# Nanobody substitutions against an HPr family phosphocarrier protein

The target is an HPr family phosphocarrier protein from a Deltaproteobacteria bacterium.

Target sequence: MADESNLRAQLTLKNKQGLHARAAAVFVRALAGLKAEVSVTWQDRVVNGRSMLDLMTLGAPYGSVLEIQINGADADAALAALSKVAEDRFYEE

Starting nanobody, numbered sequentially: QVQLQESGGGLVQAGGSLRLSCAASGSTYSILAMGWYRQAPGKEREFVAGILRDGDTFYADSVKGRFTISRDNDTVYLQMNSLKPEDTAVYYCAAVARRRGVSSRPITYWGQGTQVTVSS

Predicted starting complex, target first:
């Protein structure tokens, strides 16, 4: 009960390749060790944010705005981690 | 286009093991990642395991420690140990691929599915 947090946010893909294999891996690894469920919505598709293949199946290109829903004890940390990775263009162009 | 041929499904007792394989073919595409999904009756298809071209692996929490994904070129394997009735589902191979020599969005290809049934 007390450790439950529910956050909703938007994340813009600023890397030129969008949510391809490497970016999806970086996304998933940013959540490593954090106790949070992450859902990602784009174009009416909702996928599991801890699954790199699910993220890749969105096909979200450069400039896409992802709807992120985060639930769990570490939701604030998860949002911060994902925001940082997105600001850093998933460590690529 | 990429064609995916799955094999290895079947009926097994709880606690048993199965090994799934999926061979991808397609001369004009570059396979970027491969993996497995499953779908139980009345449920949505869910991610099970994935492997990138460079060998990095990813697993759903429900299968960590019991399932191992591996790859040999364009063939992916899923070793399933300590199977539970809850693992009963149709297992689908998936491949994320891009057409060679063209800057295009990757396309996801799916196999036809192979049934895994775990009896108690």
């Amino acid at each position: 009960m007390a450790d439950e947090s529910n956050l909703r946010a938007q994340l813009t893909l600023k890397n030129k390749q969008g949510l391809h294999a490497r970016a999806a891996a970086v996304f998933v690894r940013a959540l490593a060790g954090l106790k949070a469920e992450v859902s990602v919505t784009w174009q009416d598709r909702v996928v599991n944010g801890r699954s790199m293949l699910d993220l890749m199946t969105l096909g979200a290109p450069y400039g896409s705005v992802l709807e992120i829903q985060i639930n769990g004890a570490d939701a604030d940390a998860a949002l911060a981690a994902l925001s940082k990775v997105a600001e850093d263009r998933f460590y690529e162009e | 286009q990429v064609q995916l041929q799955e094999s290895g499904g079947g009926l097994v007792q709880a606690g048993g093991s199965l090994r799934l394989s999926c061979a991808a073919s397609g001369s004009t595409y570059s396979i970027l990642a491969m993996g497995w999904y499953r779908q139980a009756p009345g449920k949505e298809r869910e991610f099970v395991a994935g492997i990138l071209r460079d060998g990095d692996t990813f697993y759903a929490d429900s299968v960590k420690g019991r399932f191992t994904i591996s790859r040999d070129n364009d063939t992916v394997y899923l070793q399933m140990n300590s199977l539970k009735p809850e693992d009963t589902a149709v297992y689908y191979c998936a491949a994320v691929a891009r057409r060679r020599g063209v800057s295009s969005r990757p396309i996801t290809y799916w196999g036809q599915g192979t049934q895994v049934t775990v009896s108690s």

All structures and outcomes here are computed predictions, and none has been tested experimentally.

## The CDR loops

With phenylalanine in place of the binder's Leu52 (CDR2) and alanine in place of Arg105 (CDR3), predicted binding suffers. In the starting design, the first incumbent, Leu52 rests against target Met52 and Arg105 grazes target Gly59. The variant has no reliable pose, and neither substitution can be blamed alone.

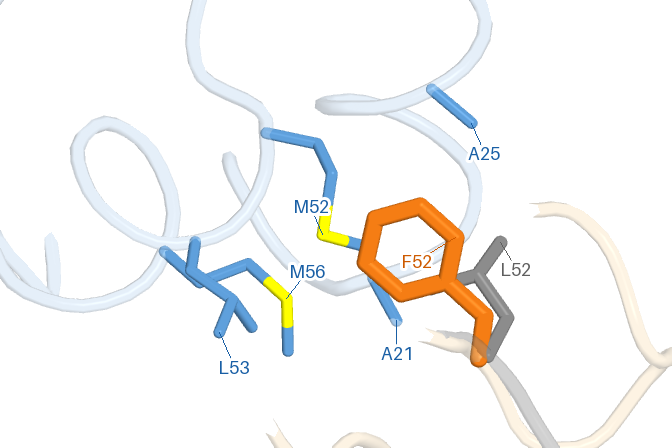
Phenylalanine in place of Leu52, overlaid on the earlier pose near target Met52 and Met56, with the old side chain gray, the new one orange and target residues blue. The close-ups each come from a single predicted structure, whose polar contacts are dashed; the text follows the consensus of the predictions, so the two can differ.

The complex with leucine in place of Gly35 (CDR1) is predicted to be looser than the incumbent's. Gly35 lies just within reach of target Leu53, while the leucine variant finds no dependable placement, perhaps for lack of room.

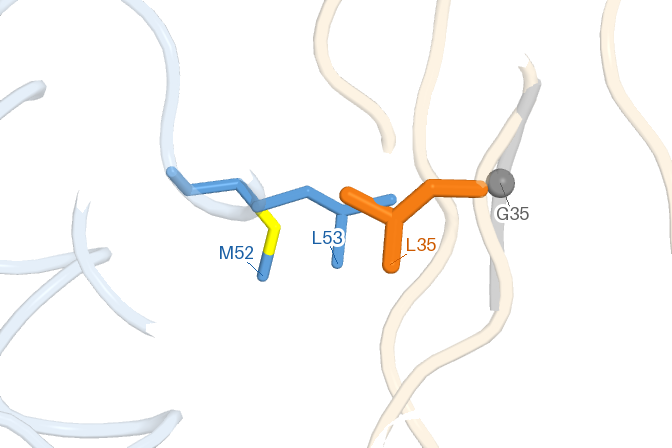
Leucine in place of Gly35, overlaid on the earlier pose beside target Met52 and Leu53.

For the variant with valine in place of Gly35 and glycine in place of Arg98 (CDR3), predicted affinity falls. Arg98 has no lasting target contact to lose, and the pose is again uncertain. Crowding near target Leu53 or a more flexible CDR3 could be responsible.

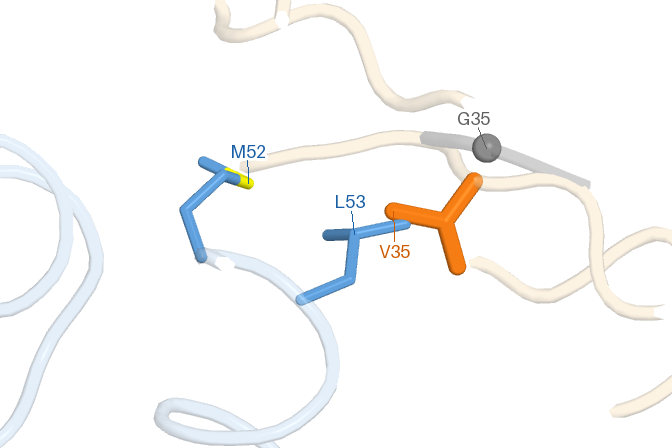
Valine in place of Gly35, overlaid on the earlier pose beside target Met52 and Leu53.

The variant with valine in place of the binder's Asp56 and isoleucine in place of its Thr57, both in CDR2, is predicted to bind about as well as the incumbent. Asp56 forms a salt bridge with target Arg29, which binder Thr57 also brushes. Neither replacement holds a steady contact, but the nanobody docks differently, so the tie says little about the salt bridge's worth. The starting design stays.

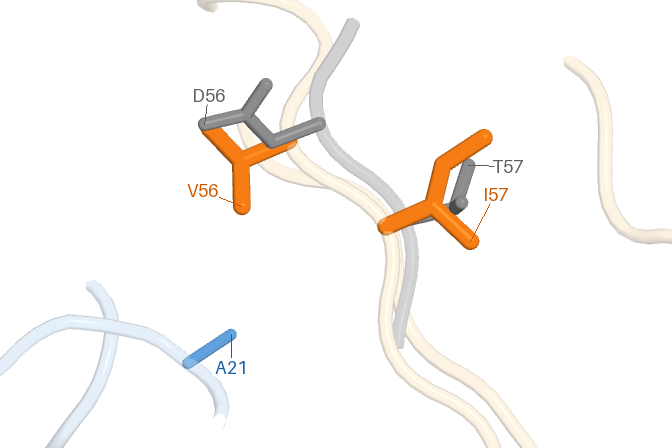
Valine in place of Asp56 and isoleucine in place of binder Thr57 near target Ala21, with the old binder overlaid on the new pose.

With serine in place of Gly35, modelled binding suffers. The glycine's light touch on target Leu53 gives way to an uncertain pose. Since even a small polar side chain fares poorly, the position may tolerate little beyond glycine.

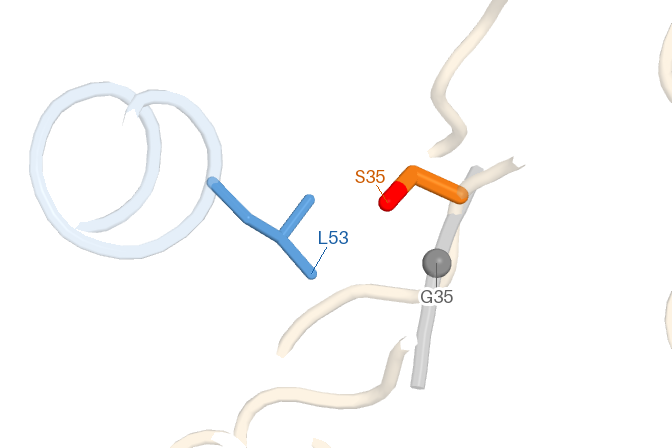
Serine in place of Gly35, beside target Leu53.

## CDR2 and CDR3 along the target helices

The complex with threonine in place of the binder's Leu52 and isoleucine in place of Thr108 (CDR3) is predicted to be tighter than the incumbent's. Thr52 only skims target Ala21 and Met52, whereas Ile108 settles against target Thr57, which Thr108 hardly reached. Binder Arg105 now lies against target Thr57 and Arg45, despite sharing the latter's charge. Fuller CDR3 packing may explain the gain, though neither substitution is isolated. Both are carried forward.

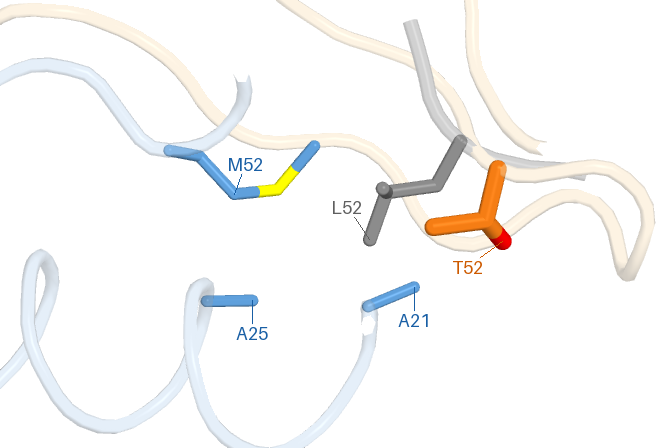
Threonine in place of Leu52, with target Ala21, Ala25 and Met52.

For the variant with leucine in place of Ile108, predicted affinity rises. The side chain trades target Thr57 for target Leu53, and binder Thr57 gains a backbone hydrogen bond with target Arg29. The two residues are isomers, so leucine's shape probably makes the better hydrophobic fit. This variant becomes the incumbent.

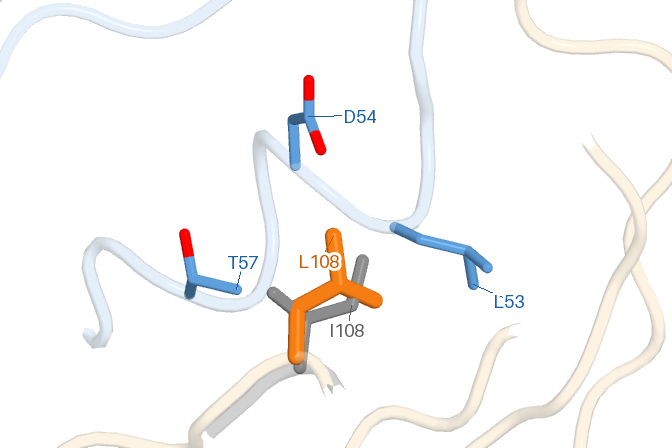
Leucine in place of Ile108, with target Leu53, Asp54 and Thr57.

The variant with tyrosine in place of Pro106 (CDR3) and phenylalanine in place of Leu108 is a weaker predicted binder than the incumbent. Pro106 only grazes target Met56, Thr57 and Gly59. Tyr106 presses on target His20 and Met56, and Phe108 adds target Thr57 to the Leu53 contact. However, binder Arg105 loses its packing against target Arg45, Thr57 and Leu58, suggesting that one or both rings displace it.

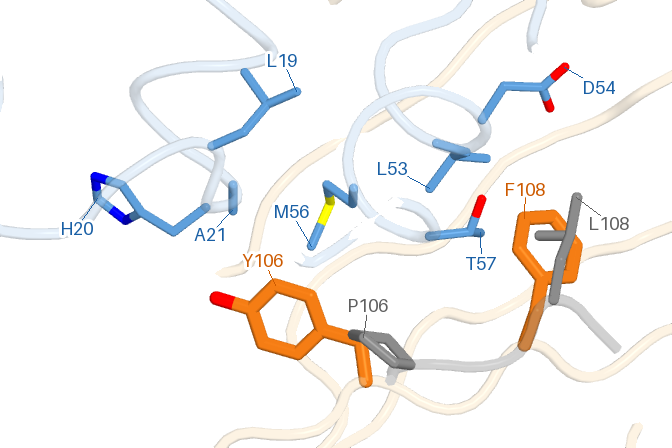
Tyrosine in place of Pro106 and phenylalanine in place of Leu108, with target His20, Leu53, Met56 and Thr57.

## CDR1 beside target Leu53 and Met56

With valine in place of the binder's Leu32, predicted binding suffers. Leucine sits against target Met56, which the shorter valine scarcely reaches. Binder Pro106 gains packing on target Thr57, but the backbone hydrogen bond with target Arg29 disappears. Leucine's length appears useful for covering the methionine.

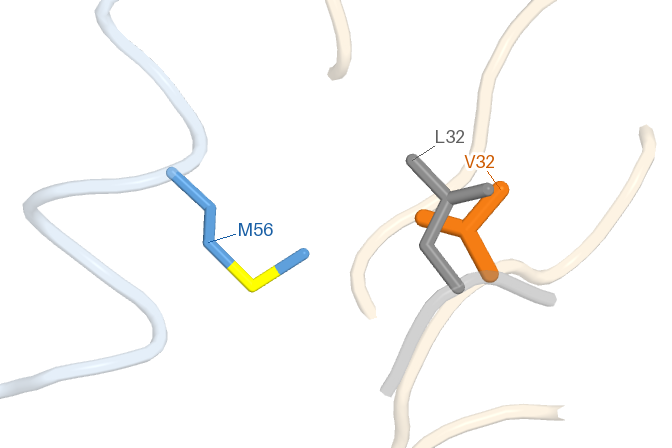
Valine in place of Leu32, beside target Met56.

The complex with leucine in place of Gly35, now on the current incumbent, is predicted to be much looser. Where glycine brushed target Leu53, leucine meets target Met56, and the pose shifts. Binder Leu32 and Ala33 lose Met56, and binder Tyr37 loses its hydrogen bond to target Ser51. New contacts by binder Phe47, Phe58 and Arg105 do not compensate. Together, the position 35 variants suggest that a side chain here obstructs close seating.

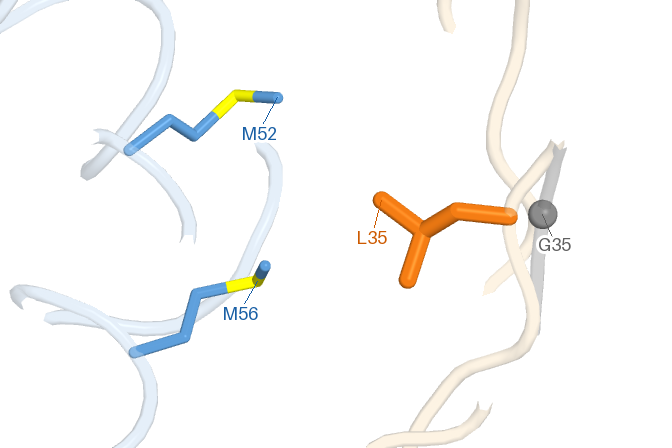
Leucine in place of Gly35 near target Met52 and Met56, with the old binder overlaid on the new pose.

## The CDR3 contact surface

For the variant with glycine in place of Arg105, predicted affinity falls. The arginine lies along target Arg45, Thr57 and Leu58, hydrogen bonding to target Gln43 and the Leu58 backbone. Glycine keeps none of this, and the backbone hydrogen bond with target Arg29 also goes. Arginine's contacts seem to outweigh any repulsion from Arg45.

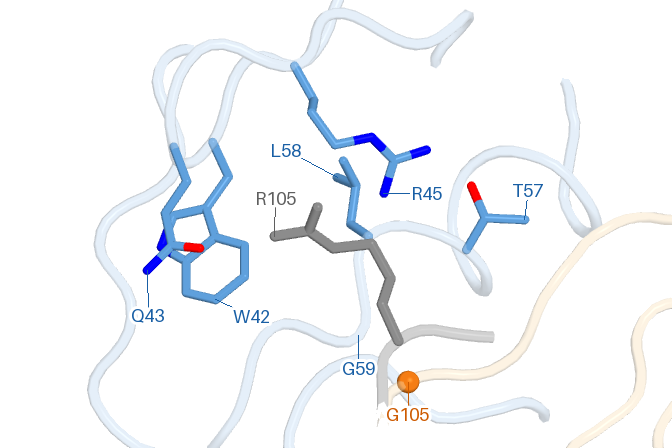
Glycine in place of Arg105, with target Gln43, Arg45, Thr57 and Leu58.

The variant with glycine in place of Pro106 is a weaker predicted binder than the incumbent. Both residues touch target Met56 and Thr57 only lightly, but binder Arg105 exchanges packing on target Thr57 for Gly59. Proline's rigidity may help position its neighbour.

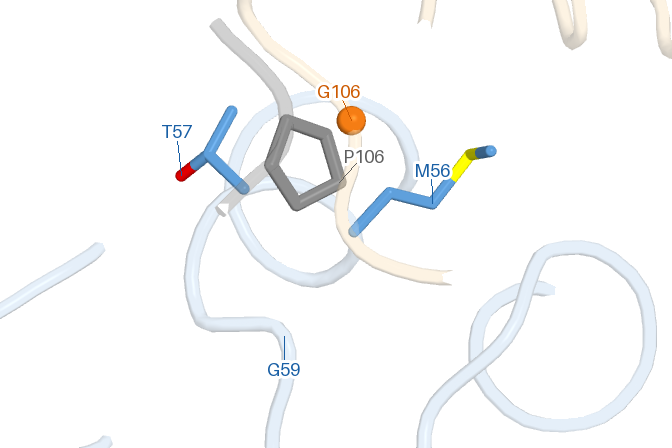
Glycine in place of Pro106, with target Met56, Thr57 and Gly59.

With tyrosine in place of Val96, modelled binding suffers severely. Valine nestles against target Leu53 and Met56, whereas the tyrosine variant has no trustworthy pose. A large ring with a polar tip probably cannot fit this hydrophobic spot.

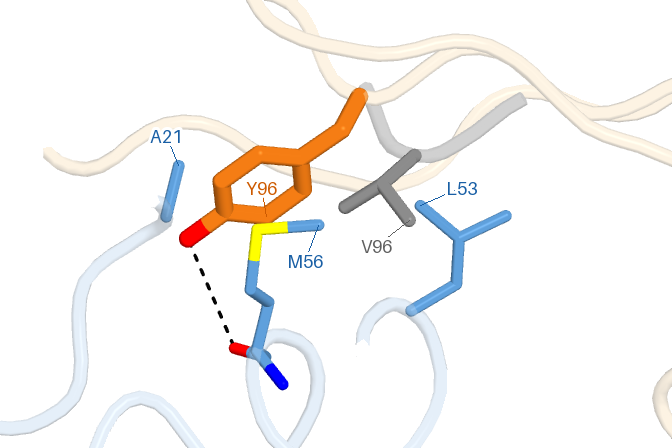
Tyrosine in place of Val96, overlaid on the earlier pose with target Ala21, Leu53 and Met56.

The complex with asparagine in place of Arg105 is predicted to be looser than the incumbent's. Asparagine removes the like charge near target Arg45, but loses arginine's hydrogen bonds and merely brushes target Thr57, Leu58 and Gly59. As with glycine, insufficient reach is a plausible cause.

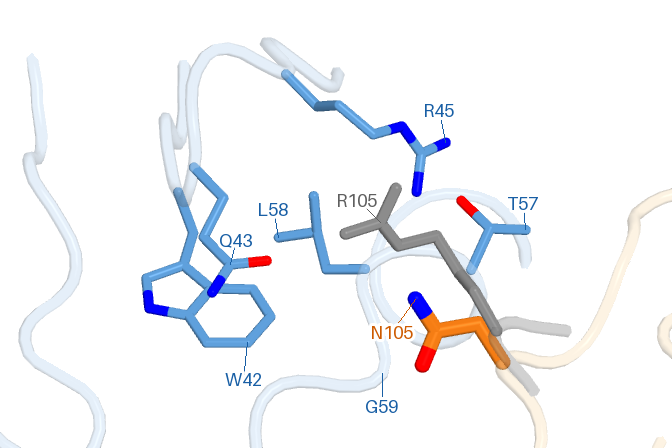
Asparagine in place of Arg105, with target Gln43, Arg45, Thr57 and Leu58.

For the variant with valine in place of Ala94, predicted affinity falls. Both residues make only marginal contact with target Leu53, and binder Phe47 gains packing on target Met52. These contacts do not explain the loss.

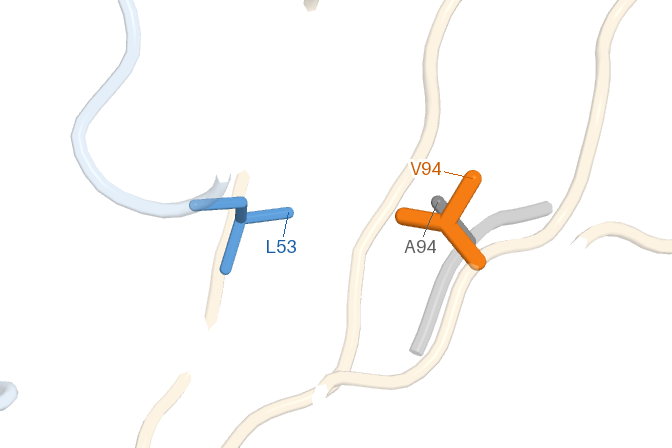
Valine in place of Ala94, beside target Leu53.

## CDR2 facing target Ala25 and Arg29

The variant with valine in place of the binder's Phe58 is a much stronger predicted binder than the incumbent. The ring lies on target Ala25, Arg29 and Met52, while valine keeps Ala25 and Met52 and exchanges Arg29 for Val28. In the framework, binder Phe47 gains packing on target Met52 and binder Asp61 on target Ala32. The smaller hydrophobic side chain may let this face approach more closely, and the substitution is kept.

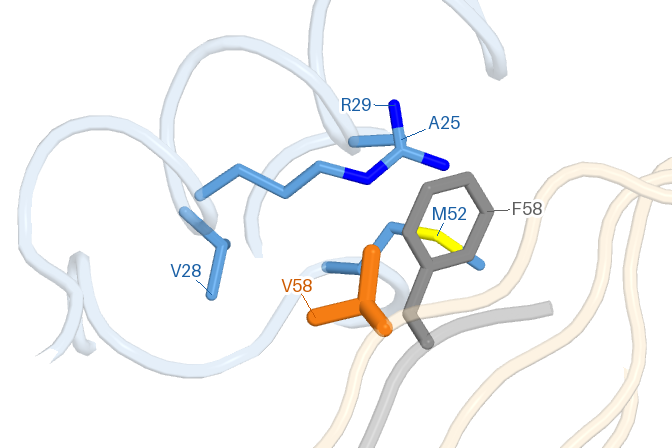
Valine in place of Phe58, with target Ala25, Val28, Arg29 and Met52.

## The interface as a whole

The best design carries Thr52, Val58 and Leu108. It has a confidently modelled interface and is predicted to bind far better than the starting nanobody.

Final sequence: QVQLQESGGGLVQAGGSLRLSCAASGSTYSILAMGWYRQAPGKEREFVAGITRDGDTVYADSVKGRFTISRDNDTVYLQMNSLKPEDTAVYYCAAVARRRGVSSRPILYWGQGTQVTVSS

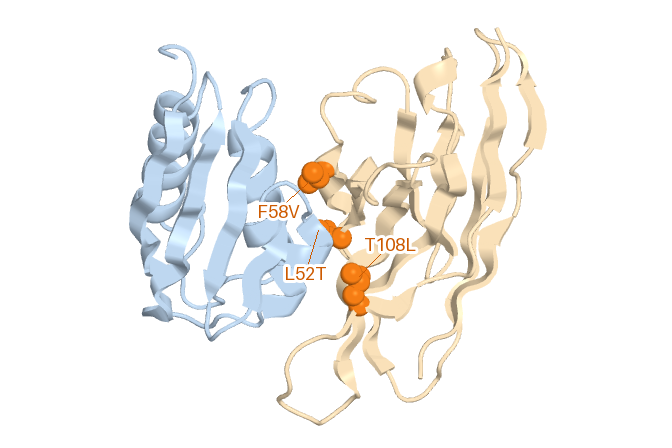
The final complex, with the target pale blue, the binder pale orange and the side chains that differ from the start as orange spheres.

The predictions favor modestly sized hydrophobic side chains around the target's helical Met52, Leu53 and Met56. On the binder, Leu32, Ala33 and Val96 cover Met56, Val96 and Leu108 meet Leu53, and Val58 joins Met52 to the patch at target Ala25 and Val28. Binder Thr52 also rests on Met52, though its own contribution is untested.

Polar contacts surround this core. Binder Tyr37 hydrogen bonds to target Ser51 and Asp54, binder Asp61 forms a salt bridge with target Arg50, and binder Thr57 keeps its backbone hydrogen bond with target Arg29. At binder position 105, the predictions favor the long, hydrogen-bonding arginine lying along target Thr57 and Leu58, with proline beside it at 106.

They disfavor every side chain tried at binder position 35, extra bulk at 94 and 96, paired aromatic rings at 106 and 108, and shorter residues at 32 and 105. Added contacts do not appear to help when they dislodge existing ones.